The target is the chi subunit of DNA polymerase III from Roseibium: MLHPRTTCLNDATNRNTNDMPTEVLFYHLTHKPLEEALPQLLLKCLARDWRVVVQTGSAERCQALDAHLWTFADDSFLPHGTKQDGLAELQPVYLTAEQDNPNAAHVRFLVDGAAPPALASYERVIFMFDGRDQEAVAEARGHWKDAKAGGFDLTYWQQTPAGGWERKA

The starting design is a 73-residue minibinder: SMIKKILATMTINLQYLIRKLKRIKKRINDLLADPNTPGEDKGVLTVIKPIIIVLIKILEKMFDKSLSEYEKQ

Co-folded model of the target and the binder:
Amino acid sequence: MLHPRTTCLNDATNRNTNDMPTEVLFYHLTHKPLEEALPQLLLKCLARDWRVVVQTGSAERCQALDAHLWTFADDSFLPHGTKQDGLAELQPVYLTAEQDNPNAAHVRFLVDGAAPPALASYERVIFMFDGRDQEAVAEARGHWKDAKAGGFDLTYWQQTPAGGWERKA
Amino acid sequence: SMIKKILATMTINLQYLIRKLKRIKKRINDLLADPNTPGEDKGVLTVIKPIIIVLIKILEKMFDKSLSEYEKQ
């Protein structure tokens, strides 16, 4: 679920969103796995007419998440594609293991140890990391430090037992 | 342009729907081939399968046209 503090849900305040500094969000997964949390966040992005890239740390994880997005709910409508599906520039949700941005995304998700590209071209960059994986937590802290040094607007969200999100910083 | 955006959205939604129906068709074929699938279920699936095939063909024609019109913009 995207943060309710994203106060730009109403269009009237967003005339110059491209001039806004990139918002960098850290989503700490503690209870529900990425496979449960990510599709719901993607559906919320689509409801807002946002173009999205989901970047994974490996081609294998990209294929697994792509397959999961087809099957996570029988009645879902979540248009998505990878490079192999063609029409990458038109995909509302584009999955990749690379740092490309063919659909000119507003929001970039970095999951499964993905190495971030330059952050400034996005409205939002969302790091999602598994709290049970000590290496993933250490990597997220490193990315936090790098983004803070870069002057980005940072927020930190921790997953609740019910699968919601609670701001911690 | 408004028209280009409408055509782009329509093209990608048609692509997605076609892929979704093809996955359903594959599931139907797997169930029909499975000896453990109840005969009553196979009967229903046999009626549904031609409908899915026709829908895919119609949507593929719509996709081709939509993509062609998008590329003209």

The site is mostly loop, with short helical stretches. One patch of the target comprises Trp70, Ser76, Phe77, Leu78, Pro79 and His80, and another comprises Asp85, Leu87, Leu90, Gln91 and Pro92. The binder's first helix runs across both, presenting Ile12, Asn13, Gln15, Tyr16, Arg19, Lys20 and Arg23, while its second helix adds Phe63 and Tyr70. All structures here are models, and every effect on binding is predicted from them rather than measured. Each variant is built on, and compared with, the best design so far, called the working design.

## Variant 1

What does Met62Leu, in the binder's second helix, do to computed binding?

It leaves it essentially unchanged. Neither methionine nor leucine makes lasting contact with the target, and the two are hydrophobic side chains of similar size. The starting sequence remains the working design.

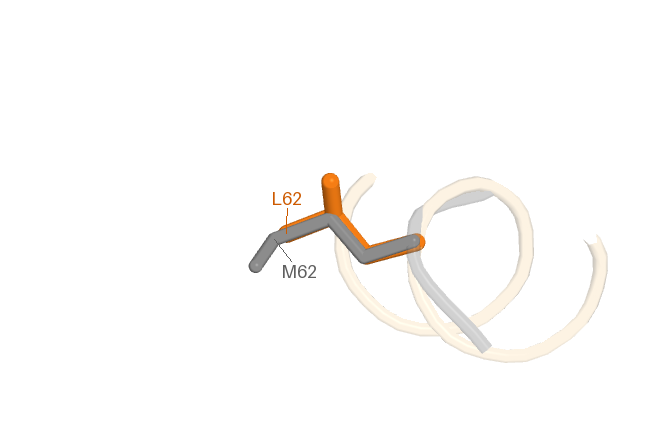
Met62Leu, with no target residue near enough to draw; close-ups show the old side chain in gray, the new one in orange and target residues in blue. Here and below, any dashes link polar atoms that lie close in one sampled model; a bond that most other predictions lack is treated as absent in the text.

## Variant 2

How does Lys5Ala, near the start of the first helix, fare?

Computed binding goes down. Neither residue holds a steady contact here, but elsewhere the binder's Ile12 loses the target's Pro92, and its Asn13 loses the target's Phe77. The helix may sit a little differently, though the contacts do not show why. Lys5 stays.

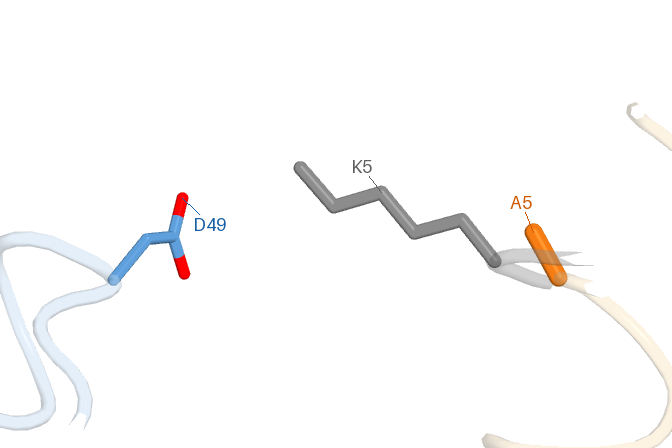
Lys5Ala, shown with the target's Asp49.

## Variant 3

What follows from Gln15Trp in the first helix?

The substitution is predicted to be advantageous. Glutamine forms hydrogen bonds with the target's Gln91 and the backbone of Asp85, whereas tryptophan lies against both residues and also Leu87. The binder's Thr11 gains contact with the target's Leu90, while its Arg19 gives up packing against Asp85 and a hydrogen bond to the His80 backbone.

The broad indole ring probably buries enough surface to outweigh the lost hydrogen bonds. Trp15 enters the working design.

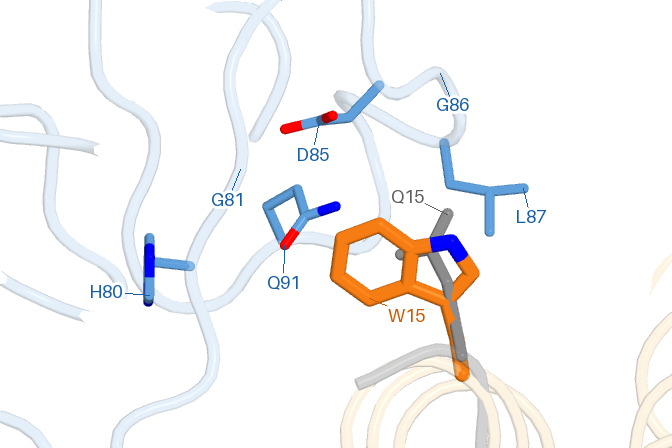
Gln15Trp among target residues including Asp85, Leu87 and Gln91.

## Variant 4

With Trp15 in place, what is the effect of Lys5Ala?

This time it is predicted to be tolerated. Lys5 now forms a salt bridge with the target's Asp49, which alanine cannot make. The bridge seems to contribute little, as is common for charge pairs exposed to water. The working design keeps Lys5.

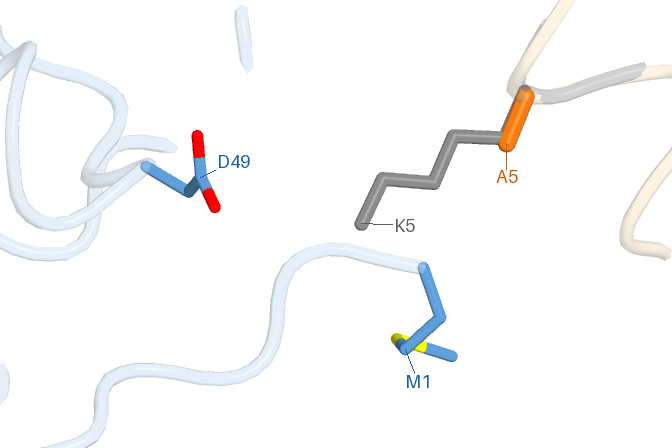
Lys5Ala, with the target's Met1 and Asp49.

## Variant 5

What happens with Leu21Asn, midway along the first helix?

Computed binding goes down sharply. Neither side chain has a steady hold on the target, yet the binder's Trp15 loses contact with the target's Gln91. Leu21 may belong to the binder's hydrophobic core, where asparagine, polar and a poor helix former, could unsettle the helix that carries most of the interface. Leu21 is retained.

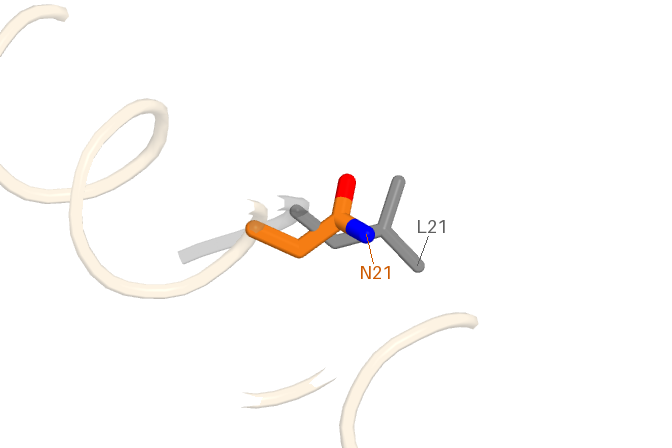
Leu21Asn, with no target residue close enough to appear.

## Variant 6

How does the design respond to Val44Ile/Leu45Ala/Ile48Leu in the second helix?

The combination is predicted to be tolerated. None of these positions engages the target before or after, and all remain nonpolar, which may explain the lack of effect. They are not carried forward.

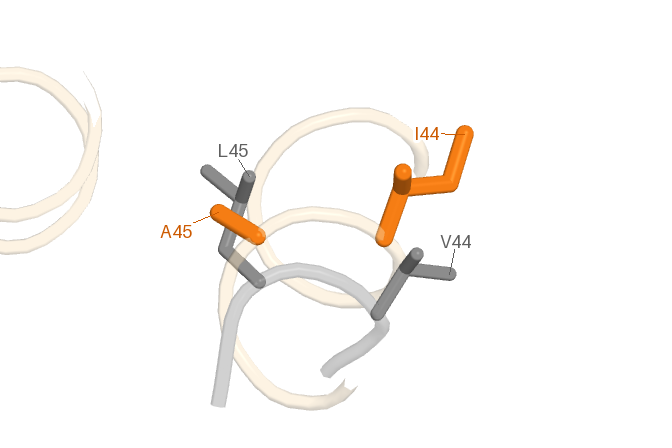
Val44Ile and Leu45Ala, with no target residue in drawing range.

## Variant 7

Where does Ile12Tyr, in the first helix, take computed binding?

It goes down. Isoleucine nestles against the target's Leu87, Leu90, Gln91 and Pro92. Tyrosine keeps these partners, reaches Pro79 and His80, and makes a hydrogen bond to the His80 backbone. However, the binder's Trp15 loses its packing against the target's Asp85 and Gln91.

The larger ring may crowd the tryptophan one turn away, so that a gain for one residue comes at its neighbor's expense. Ile12 stays.

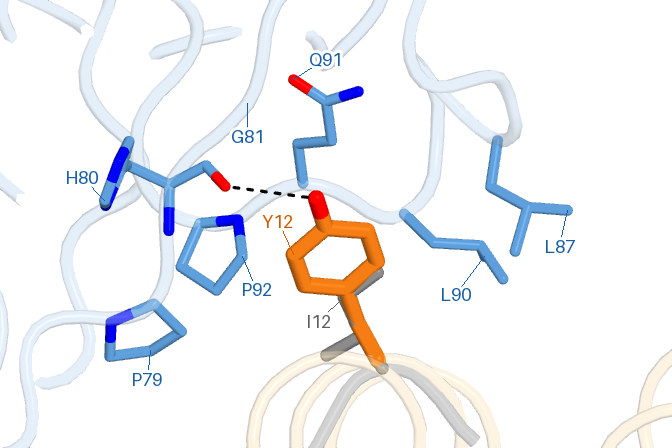
Ile12Tyr, surrounded by target residues including Pro79, His80, Leu87, Leu90, Gln91 and Pro92.

## Variant 8

What is the result of Ala8Gly in the first helix?

Computed binding holds about level. Alanine only grazes the target's Leu90, and glycine does the same, so the methyl group appears to add little. The working design keeps Ala8.

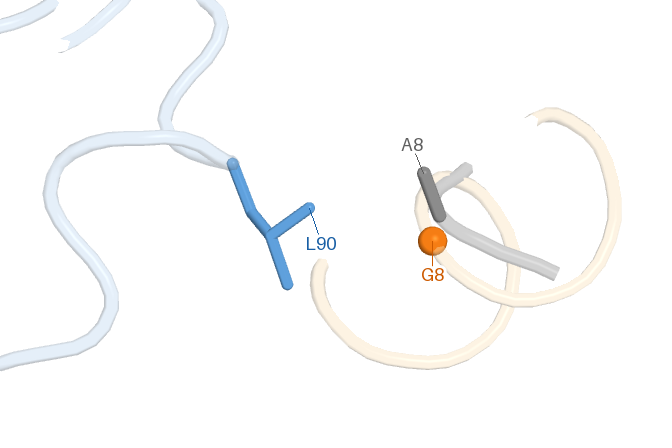
Ala8Gly beside the target's Leu90.

## Variant 9

What does Arg19Lys/Leu45Ala/Asp64Glu, spread over both helices, do?

Computed binding goes up. Like arginine, Lys19 rests on the target's Trp70 and forms a salt bridge with Asp85, a role suited to a long carbon chain with a positive tip. Binder positions 45 and 64 have no lasting target contact in either form.

The contacts therefore do not explain the gain. Alanine and glutamate are good helix formers and might steady the binder, but no single substitution can be credited. All three join the working design.

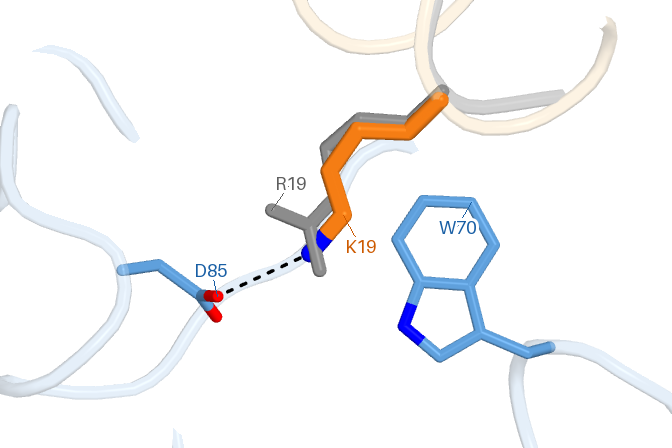
Arg19Lys, with the target's Trp70 and Asp85.

## Variant 10

How does Lys5Trp/Tyr16His/Lys19Glu, all in the first helix, turn out?

It is predicted to be severely damaging. Trp5 loses the salt bridge to the target's Asp49. Glu19 still touches Trp70 but replaces the bridge to Asp85 with a like charge. Tyr16 lies against the target's Trp70, Phe77, Leu78 and Pro79 and hydrogen-bonds to the Leu78 backbone. His16 leaves Trp70 and Leu78, touching Pro92 and bonding to Gln91 and the His80 backbone instead.

The binder's Lys20 gains a hydrogen bond to the target's Trp70 backbone, but its Thr11, Ile12 and Asn13 lose Leu90, Pro92 and Phe77, respectively. The charge reversal and the smaller ring are both plausible causes. The variant is set aside.

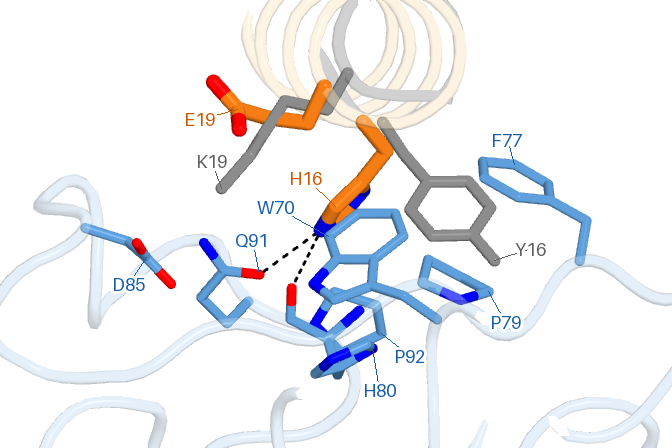
Tyr16His and Lys19Glu, with target residues including Trp70, Phe77, His80, Asp85 and Gln91.

## Variant 11

What does Lys5Ala do now that the design carries Lys19, Ala45 and Glu64?

Computed binding barely moves. The salt bridge to the target's Asp49 disappears, again at no evident cost, suggesting that the drop in variant 2 depended on that earlier design or its modelled pose. The working design is unchanged.

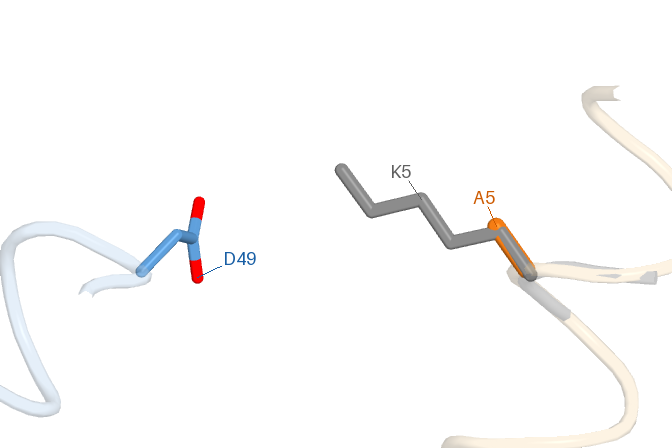
Lys5Ala near the target's Asp49.

## Variant 12

What is predicted for Tyr16Leu/Arg23Glu/Tyr70Asn?

Computed binding falls steeply. The variant cannot be placed on the target with confidence, so its new contacts are unknown. It removes the Tyr16 ring and its hydrogen bond, the arginine that leans on the target's Trp70, and the binder's Tyr70 ring, which covers the target's Leu90. Weakening both patches at once may be too much, but the shares cannot be separated. None of the substitutions is kept.

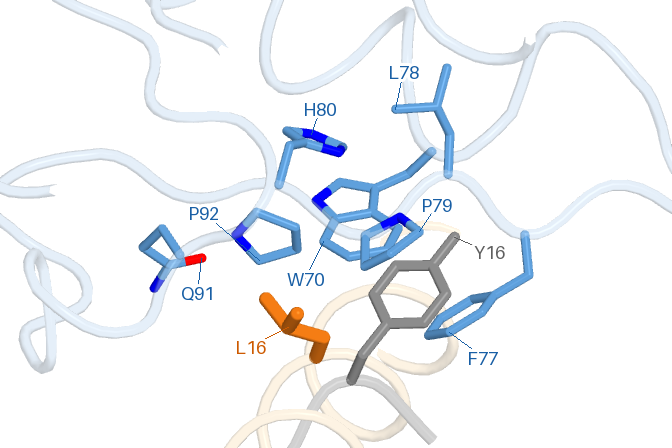
Tyr16Leu, with target residues including Trp70, Phe77, Leu78 and Pro79.

## Variant 13

How does Tyr16Phe/Lys20Ala/Leu67Asn compare with the working design?

It is predicted to be highly damaging. Phe16 keeps the target's Trp70, Phe77 and Pro79 and adds His80 and Pro92, but loses Leu78 and the hydrogen bond. Lys20 lies on the target's Trp70 and bonds to the Ser76 backbone, whereas Ala20 merely brushes Phe77. Position 67 only skims the target's Leu87 in either form.

The binder's Arg23 gains a hydrogen bond to the target's Trp70 backbone, while its Ile12 loses Gln91 and Pro92 and its Asn13 loses Phe77. Without its bonds to the loop backbone, the helix may slip, although Asn67 could also disturb the fold. The working design stands.

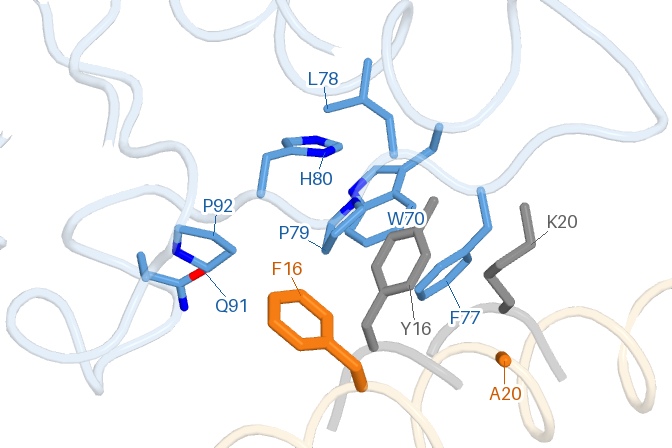
Tyr16Phe and Lys20Ala, with target residues including Trp70, Phe77, Leu78, Pro79 and His80.

## Variant 14

What comes of Lys5Ala/Lys25Leu/Leu31Glu along the first helix?

Computed binding goes down a long way. The bridge to the target's Asp49 is lost, but Lys5Ala alone is tolerated in this design, which points toward positions 25 and 31, or the combination. Neither has a steady target contact, so the effect is probably indirect.

The interface does rearrange. The binder's Ile12 loses the target's Gln91 and Pro92, and its Asn13 loses Phe77. Meanwhile its Tyr16, Lys20 and Arg23 find new contacts with Gln91, Phe77 and the Trp70 backbone, respectively. The variant is not adopted.

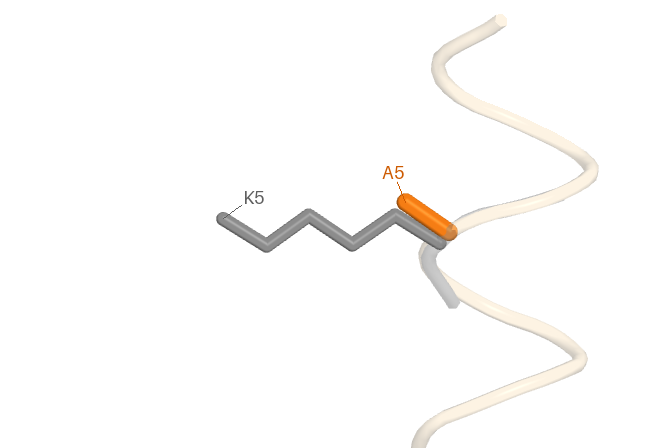
Lys5Ala, with the old binder laid onto the new pose and no target residue near enough to draw.

## Variant 15

What effect does Tyr16Arg/Lys20Ala/Arg23Lys have?

The predicted damage is large. No reliable bound arrangement emerges, so only the original contacts can be read. All three replaced residues pack against the target's Trp70, and Tyr16 and Lys20 also bond to the nearby loop backbone. A flexible, charged arginine is probably a poor stand-in for the ring, and alanine lacks lysine's reach. The original residues stay.

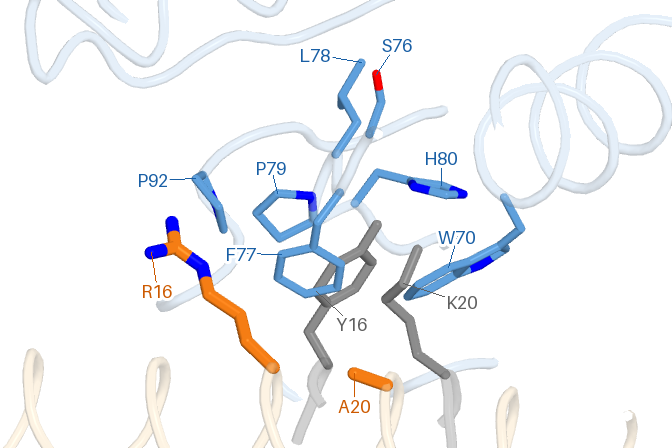
Tyr16Arg and Lys20Ala, with target residues including Trp70, Ser76, Phe77, Leu78 and Pro79.

## Variant 16

What happens when Trp15Gln/Lys19Arg/Ala45Leu restores three starting residues?

Computed binding drops sharply. Gln15 recovers its hydrogen bonds to the target's Gln91 and Asp85 backbone, and Arg19 regains its packing on Asp85 and its bond to the His80 backbone. Leu45 remains out of contact. Gone are the tryptophan's packing, the contact of the binder's Thr11 with the target's Leu90, and a salt bridge from the binder's Arg27 to the target's Asp74.

Given variant 3, losing Trp15 probably explains part of the fall, which the extra hydrogen bonds do not prevent. The reversions are discarded.

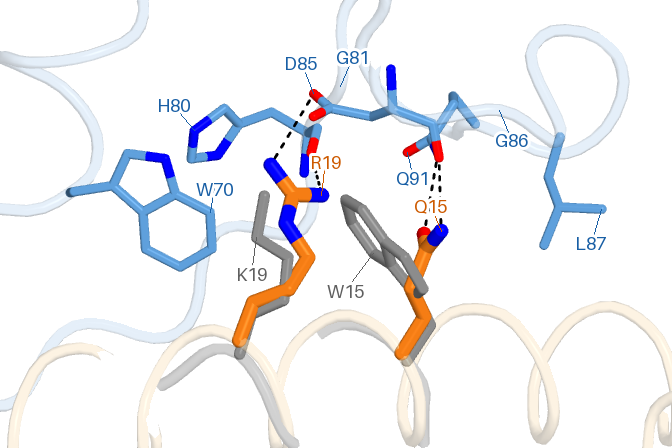
Trp15Gln and Lys19Arg, with target residues including Trp70, His80, Asp85, Leu87 and Gln91.

## Variant 17

How does Asn13Arg/Tyr16Phe/Tyr70Phe fare?

It is predicted to be damaging. Arg13 touches the target's Phe77 as asparagine does, and the binder's Phe70 still covers the target's Leu90. Phe16 retains tyrosine's packing partners and adds His80, but has no hydroxyl to bond to the Leu78 backbone. The binder's Arg27 also loses its bridge to the target's Asp74.

The missing hydrogen bond is a plausible cause, though it is not tested alone. The working design is retained.

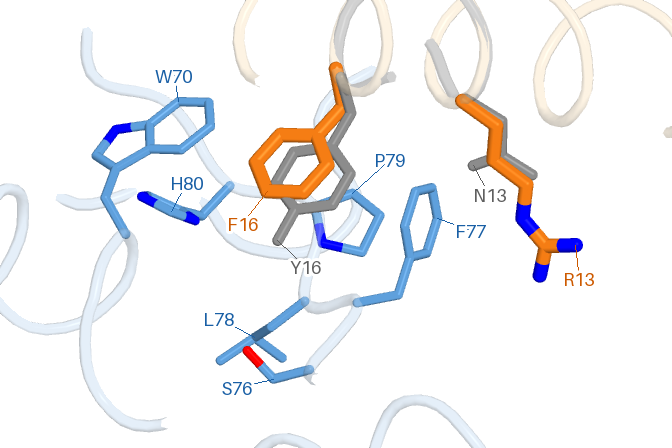
Tyr16Phe and Asn13Arg, with target residues including Trp70, Phe77, Leu78, Pro79 and His80.

## The resulting design

The best design overall is variant 9, which carries Gln15Trp/Arg19Lys/Leu45Ala/Asp64Glu relative to the start. Its computed binding is far better than the starting design's, and its interface is modelled with confidence.

Its sequence is: SMIKKILATMTINLWYLIKKLKRIKKRINDLLADPNTPGEDKGVATVIKPIIIVLIKILEKMFEKSLSEYEKQ

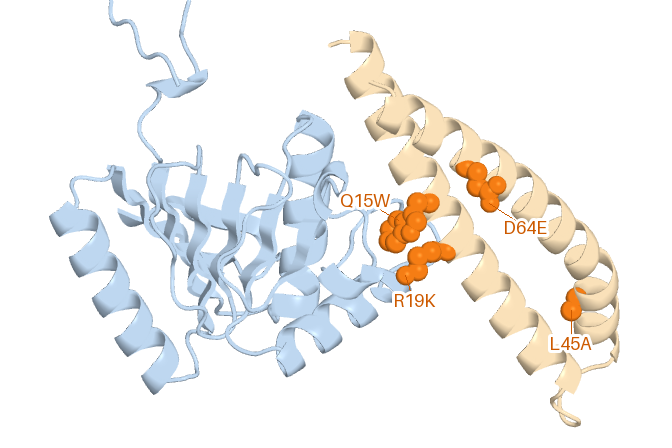
The final complex, with the target in pale blue, the binder in pale orange and the side chains that differ from the start as orange spheres.

## What this target wants

The predictions favor a helix that spans both target patches. Against the target's Leu87, Leu90, Gln91 and Pro92, they favor compact isoleucine over tyrosine at binder position 12. Next to it, position 15 does better with tryptophan's broad ring than with glutamine, the only substitution predicted to help on its own. The binder's Thr11, Phe63 and Tyr70 add cover over the target's leucines.

Around the target's Trp70 and Phe77, the favored designs have tyrosine at binder position 16, combining ring packing with a hydrogen bond to the Leu78 backbone. Every variant that replaces it loses computed binding, though always alongside other substitutions. Long, positive side chains at 19, 20 and 23 lie on the target's Trp70, with Lys19 reaching Asp85 and Lys20 reaching the Ser76 backbone. The binder's Asn13 and Arg27 add contacts with the target's Phe77 and Asp74, while the Lys5 bridge to Asp49 appears dispensable in this design.

The predictions argue against crowding Trp15 and, less directly, against an acid at binder position 19 or alanine at 20. They also warn against making the binder's Leu21, and possibly Leu31, polar, since a residue that does not touch the target may still hold the binding helix in place.